Scientist: The target is a phosphoglycolate phosphatase from Acidobacteriota: MAGSDTSQLCRDADAFIFDIDGTLLNTHDLVHYRALNLAMREAYGVDTTIDGVPYHGMTDLSILRASVALAGVTGLEFEAKLPEALGVVRREVEQNSATLDPKVCDGIPETLEKLQRKGKLLGVASGNLETVGWHKVAAAGLRSFFSFGFFSDHSERRADIFRNAVREVKQRCGSEARVCFVGDTPADIEAARESGANIVSVCSGTYKREELMAFAPDLCLKSCMELQEWL

The starting design is a 76-residue minibinder: MSEEKLKKLEELEKKGIEAARAGDKAAAHKYFLDYAEVLGGEEAKKIIKKYLGAIEAIVQMYPEMFEIAIKHYLKQ

Predicted structure:
Amino acid sequence: MAGSDTSQLCRDADAFIFDIDGTLLNTHDLVHYRALNLAMREAYGVDTTIDGVPYHGMTDLSILRASVALAGVTGLEFEAKLPEALGVVRREVEQNSATLDPKVCDGIPETLEKLQRKGKLLGVASGNLETVGWHKVAAAGLRSFFSFGFFSDHSERRADIFRNAVREVKQRCGSEARVCFVGDTPADIEAARESGANIVSVCSGTYKREELMAFAPDLCLKSCMELQEWL
Amino acid sequence: MSEEKLKKLEELEKKGIEAARAGDKAAAHKYFLDYAEVLGGEEAKKIIKKYLGAIEAIVQMYPEMFEIAIKHYLKQ
């Protein structure tokens, strides 16, 4: 009966998987930004910033690849130095983790608590590197809500990250388990679609409702305050 | 913007995405430049020419970001 109303599939999902930046929280610090820029300089000799690419919605790996491509770094050169670059990002975020300044998005604690009471499995799927993502989530006081997370350490494409999360849910809840992602970018919408899952889009990041609706999410809400009311 | 112009932009976007995902760099770059020319003429084409590699890298991983990437660089 849910054929034309895919938003109901979100409500009935067995698991809810959240993006971090723009969805759970927004950081008001430059820790991650500076770490990525430093990795470009130290590993690739590229002395510029990630502002050269439209990085919202991209994974850490894809941000690095596209950014250094502007300076002529080839794909072969990129791959050769990638372990060093990722090491720089992890080191810099770890060393500066006490200065992370995450602001929890509206309605997130209420949503996560409500989903827990409903017996839903909760996870994270993010373009951050794993240590970066968990430092942000922990600094926001949200770590204990999540049973698992998937990140960009071994997956440059967001769709691969989301597919791994779906696989984990099916392993935990059965092959028929349904997944609803919660995200704030067009890349989240496409990644959910490619992984065979549903998505609730929220406007708590950088994209406006009209921009998100162009990519046909199953539901588009101003924030998780509306989501917790809808659930 | 005219309906004909919008249709042309949609066609070029589709072809550009297909070429980039297929690894056909020459075709992808041609479609990116054609798209820019339809959108903003020779001036837009000159700007986009500087960023073909980055646009290709982005579109290969995020085909949904085609328009976002083009508009990002046209602001430069």

How does it sit?

Colleague: All the structures and outcomes here come from a structural model, so they are plausible predictions that no measurement has checked. The binder uses its third and fourth helices and the loop between them. Its I58, M65 and I68 gather around target P54, while Y51 and A54 lie against target L70. Binder M61, Y62 and E64 reach toward target R157, S62 and E190 respectively, and H72 and Y73 meet the target backbone around G52.

Scientist: The first step is H72→Y. What does the histidine touch?

Colleague: It hydrogen-bonds to the backbone of target D51 and G52 and rests against G52, V53 and P54. With tyrosine the modelled interface improves, and this becomes the parent, the best design so far and the base for further edits. Y72 bonds to the backbone of target D51 and V53, and its larger ring may cover V53 and P54 better.

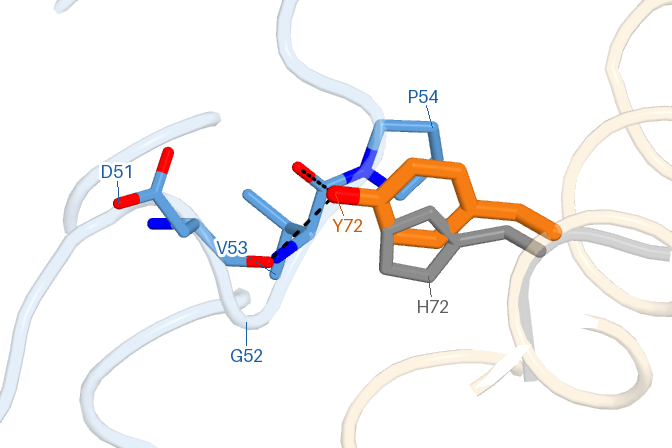
H72→Y beside target D51, G52, V53 and P54, with the old side chain gray, the new one orange and the target blue. Dashes in these pictures mark polar contacts in a single prediction; some don't hold up in repeat predictions, and the text doesn't count them.

Scientist: What about I68→Y with Y72→V?

Colleague: In the parent, I68 touches target P186 and Y207, and Y72 covers target V53 and P54. The pair is predicted to be very harmful, leaving no reliable binding pose. Crowding at 68 or losing the ring at 72 could be responsible.

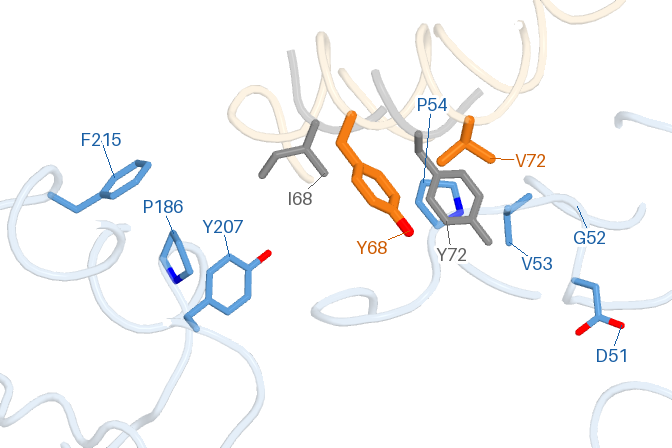
I68→Y and Y72→V, with target D51 to P54, P186, Y207 and F215.

Scientist: And K50→S, where the lysine only grazes target L70?

Colleague: That is predicted to be harmless, though no gain, so the parent stays. Serine grazes the same leucine, suggesting the long charged side chain contributes little.

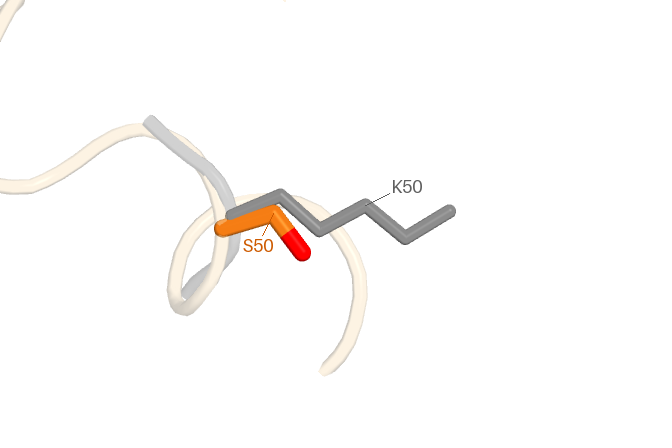
K50→S, with no target residue near enough to draw.

Scientist: Suppose K50→V comes with A54→L.

Colleague: Both old residues face target L70, the alanine more closely. The modelled interface deteriorates sharply, and the binder has no dependable placement. Leucine may be too bulky for the alanine's space, but the valine's part isn't isolated.

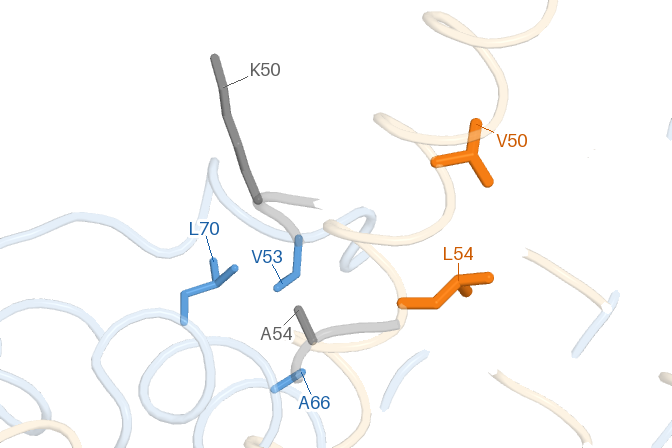
K50→V and A54→L laid onto the parent's pose, near target V53, A66 and L70.

Scientist: What does Y62→E do?

Colleague: The tyrosine contacts target M58, S62 and A187, and hydrogen-bonds to target S62 and the T59 backbone. The modelled interface holds level, so the edit isn't kept. Glutamate preserves both bonds and the M58 contact, so the ring seems dispensable.

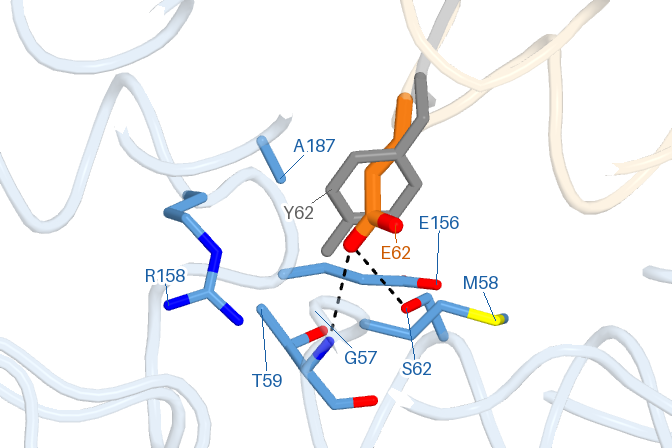
Y62→E among target M58, T59, S62 and A187.

Scientist: E64 lies against target P186, A187, E190 and F215. How does E64→R fare?

Colleague: It is predicted to be strongly harmful. Arginine still reaches target E190 and F215, but comes close to the positive target R193. Binder Y62 gains a hydrogen bond to target T59, while M65 loses target P54 and M58. Charge repulsion may unsettle the loop, despite the acidic neighbour.

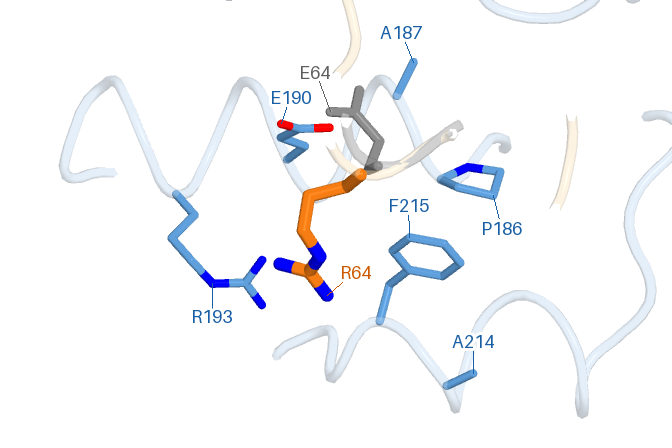
E64→R near target P186, A187, E190, R193 and F215.

Scientist: Next, M61→F with Y62→Q?

Colleague: M61 rests on target E156 and R157, and Y62 bonds to target T59 and S62. Together the edits are predicted to be helpful, and both enter the parent. F61 adds target R65 to its contacts. Q62 keeps target M58 but neither hydrogen bond, and binder E64 loses target F215. An aromatic face suits arginine side chains, which may explain the gain, though neither edit appears alone.

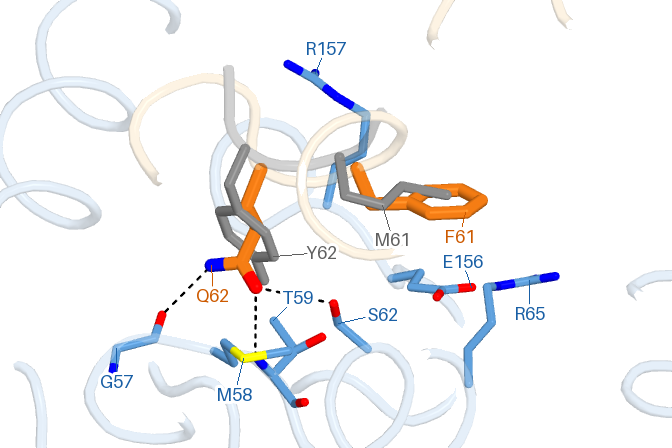
M61→F and Y62→Q, with target M58, T59, S62, R65, E156 and R157.

Scientist: I58 nestles among target P54, M58 and A66. What happens with I58→A?

Colleague: The modelled interface deteriorates badly. Alanine only brushes target M58 and A66, and binder Y51 loses target L70. The isoleucine probably fills a hydrophobic hollow that a methyl group cannot.

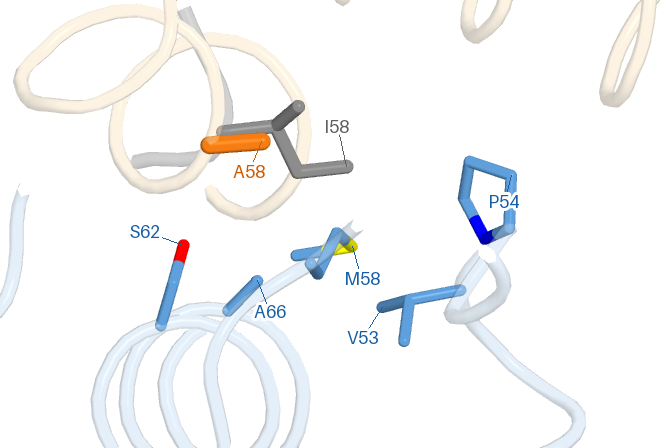
I58→A facing target P54, M58 and A66.

Scientist: How about Y51→K and Y73→F together?

Colleague: Y51 leans on target L70, while Y73 touches target G52 and bonds to its backbone. Here the modelled interface improves, and both edits carry forward. K51 hardly meets the leucine, F73 lies against target V53, and binder Q76 gains a hydrogen bond to the target D51 backbone. Dropping the hydroxyl may let the ring settle on the nonpolar valine, but the credit can't be divided.

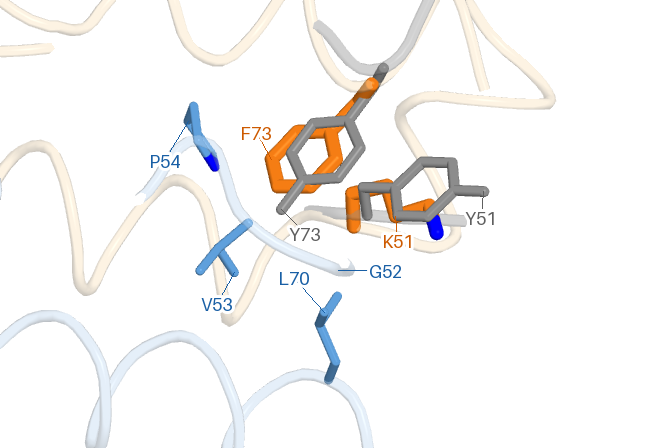
Y51→K and Y73→F, with target G52, V53, P54 and L70.

Scientist: R21, on the binder's first helix, sits near target R157. And R21→K?

Colleague: The predicted effect is neutral, so R21 stays. Lysine is also positive and remains near that arginine, so any repulsion presumably persists.

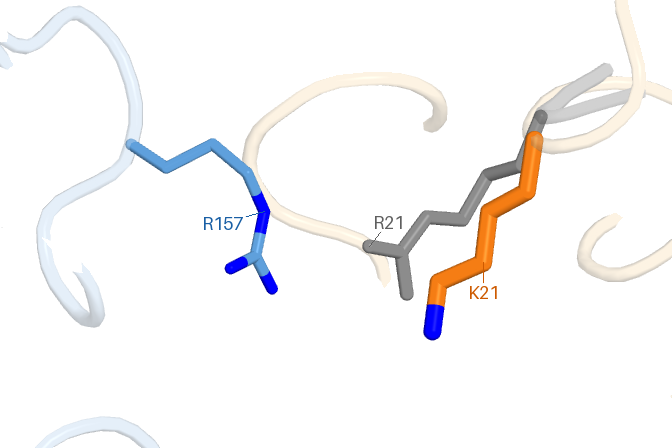
R21→K near target R157.

Scientist: What comes of Q62→A with A69→L?

Colleague: Both touch lightly now, Q62 at target M58, T59, S62, E156 and R158, and A69 at target P54. This combination is predicted to do considerable harm. A62 has no stable contact. L69 presses on target P54, but binder I58 and M65 lose that proline, A57 loses target A66, and E64 nears the like-charged target E194. The leucine may wedge its neighbours away, though shortening 62 could also matter.

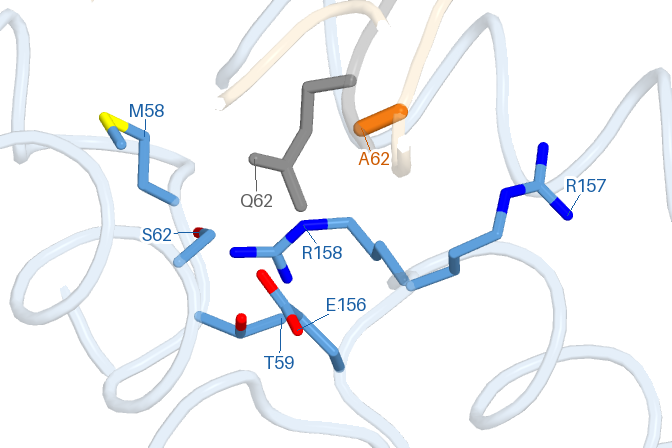
Q62→A, with target M58, T59, S62 and E156 to R158.

Scientist: Y72 bonds to the target D51 backbone and covers V53 and P54. What does Y72→F change?

Colleague: It is predicted to be harmless without helping, and tyrosine stays. Phenylalanine loses the bond but lies over target G52, V53 and P54. The ring therefore seems to matter more than the hydroxyl.

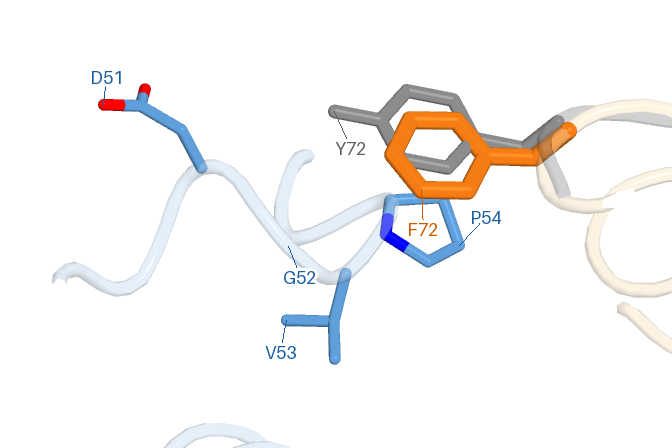
Y72→F beside target D51, G52, V53 and P54.

Scientist: Then M65→L with Y72→Q?

Colleague: M65 spans target P54 and M58, next to the patch under Y72. The modelled interface deteriorates markedly. Q72 bonds to the backbone of target D51 and V53, but its packing shrinks to P54. L65 keeps only target M58. Binder A69 gains target P54, while I68 loses target P186. Backbone bonds apparently don't compensate for thinner nonpolar contact, though either edit could dominate.

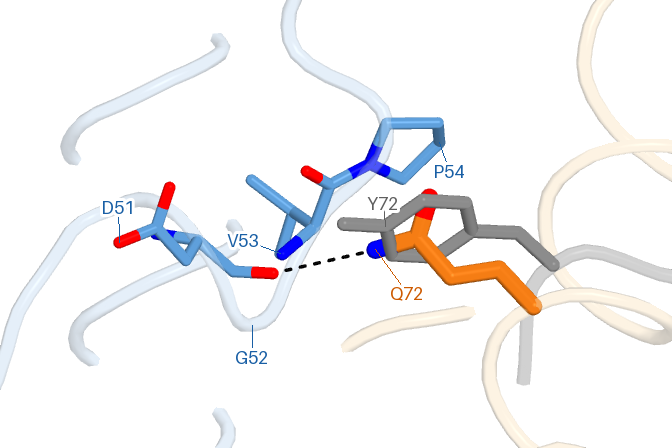
Y72→Q beside target D51, G52, V53 and P54.

Scientist: K51 just skims target L70. What about K51→M?

Colleague: A large deterioration is predicted. Methionine skims the leucine too, and binder Q76 loses its bond to the target D51 backbone. The local contacts don't explain so big an effect.

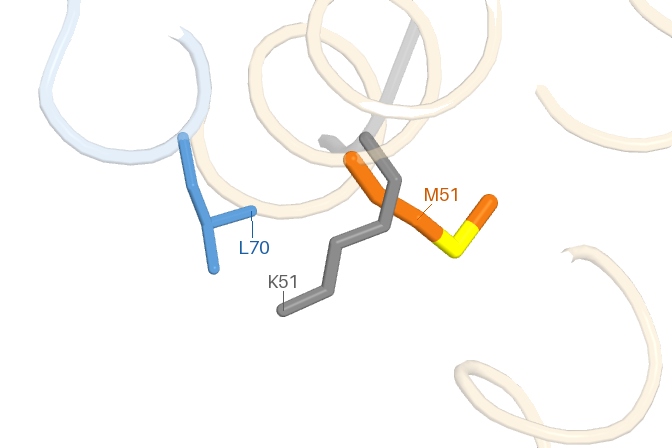
K51→M near target L70.

Scientist: And M65→Q paired with Y72→H?

Colleague: These replace the methionine on target P54 and M58 and the tyrosine on V53 and P54. They are predicted to be very harmful. H72 recovers its starting contacts, while Q65 trades its packing for a bond to the target H56 backbone. Histidine already trailed tyrosine, and a polar amide probably suits the greasy patch at 65 poorly.

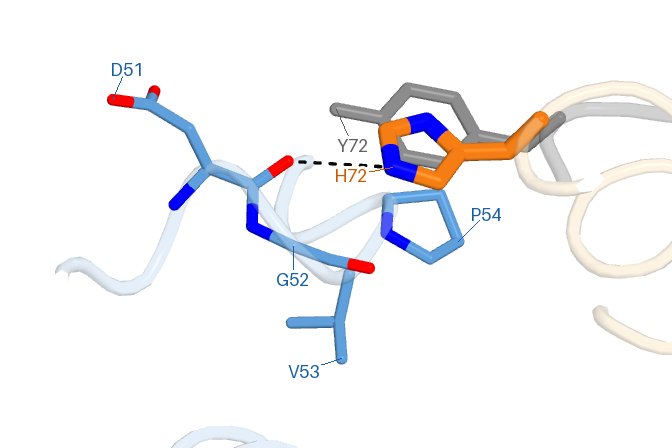
Y72→H beside target D51, G52, V53 and P54.

Scientist: How does A54→Q with Q76→H turn out?

Colleague: A54 touches target L70, and Q76 bonds to the target D51 backbone. The modelled interface deteriorates substantially. Q54 still meets the leucine, but H76 finds no lasting partner. Binder F61, M65 and I68 lose target R157, P54 and Y207 respectively, and E64 approaches target E194. Such scattered losses suggest the binder shifts, perhaps from bulk at 54, perhaps from the lost bond.

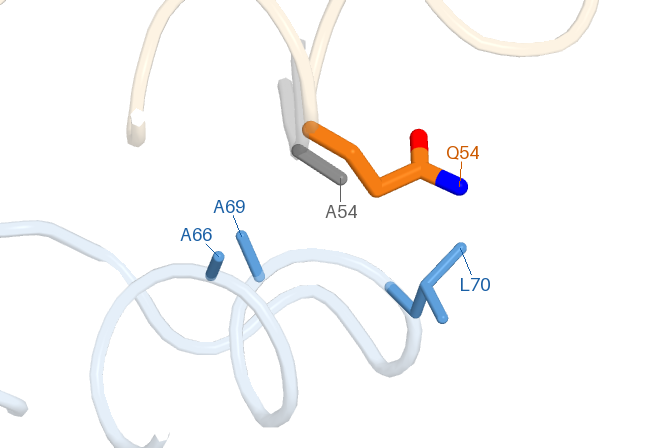
A54→Q near target A66, A69 and L70.

Scientist: What of F61→K with Q62→K?

Colleague: F61 lies against target R65, E156 and R157, with Q62 lightly touching nearby. The predicted harm is severe, and no trustworthy pose emerges. Two added positive charges near the target's arginines may be repelled, and the ring is gone too.

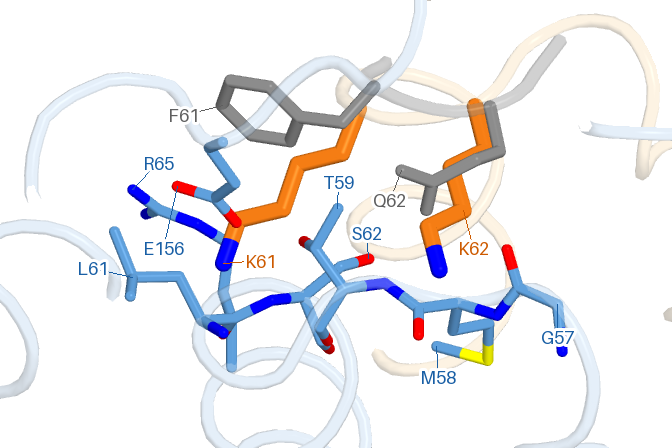
F61→K and Q62→K laid onto the parent's pose, near target M58, S62, R65 and E156.

Scientist: And E64→W with Y72→N?

Colleague: E64 currently meets target A187 and E190, and Y72 covers target V53 and P54. With these, the modelled interface deteriorates greatly. W64 adds target P186 and F215, and binder Q76 gains a bond to the target G52 backbone. However, N72 keeps only target P54, I58 loses target M58, and I68 loses target P186 and Y207. Tryptophan may displace I68, or asparagine may leave too much uncovered.

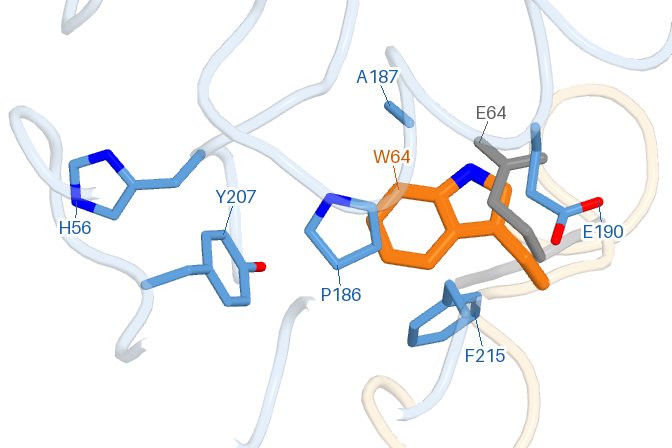
E64→W among target H56, P186, A187, E190, Y207 and F215.

Scientist: Which design is best overall?

Colleague: The one carrying H72→Y, M61→F, Y62→Q, Y51→K and Y73→F. Its predicted interface is confident and far better than the starting one.

Its sequence is: MSEEKLKKLEELEKKGIEAARAGDKAAAHKYFLDYAEVLGGEEAKKIIKKKLGAIEAIVQFQPEMFEIAIKYFLKQ

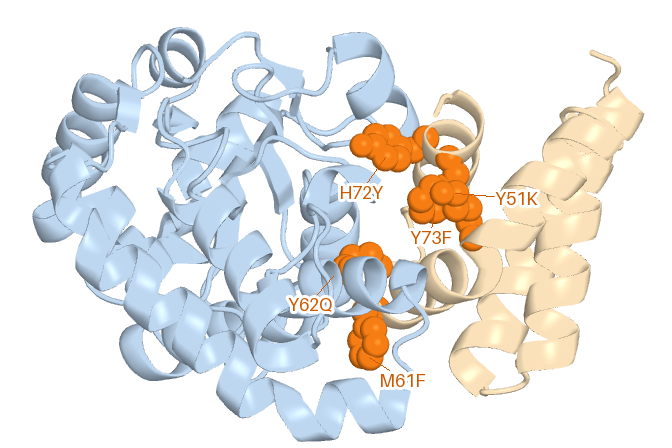
The final complex, with the target pale blue, the binder pale orange and the changed side chains as orange spheres.

Scientist: So what does this target want from a binder?

Colleague: The predictions favor hydrophobic cover around target V53, P54 and M58. That means a substantial nonpolar side chain at binder 58 and tyrosine or phenylalanine at 72, the best-isolated lessons, probably supported by M65 and I68. Paired edits also favor phenylalanine at 61, against the target's arginines, and at 73, against target V53. The best design keeps K51, for unclear reasons, and Q76 for a backbone bond, while 50 and 62 allow some variation.

The predictions argue against shrinking 58, arginine at 64 and methionine at 51. More tentatively, since these edits come in pairs, avoid bulk at 54 and 69, lysines at 61 and 62, and trading nonpolar cover at 65 or 72 for hydrogen bonds.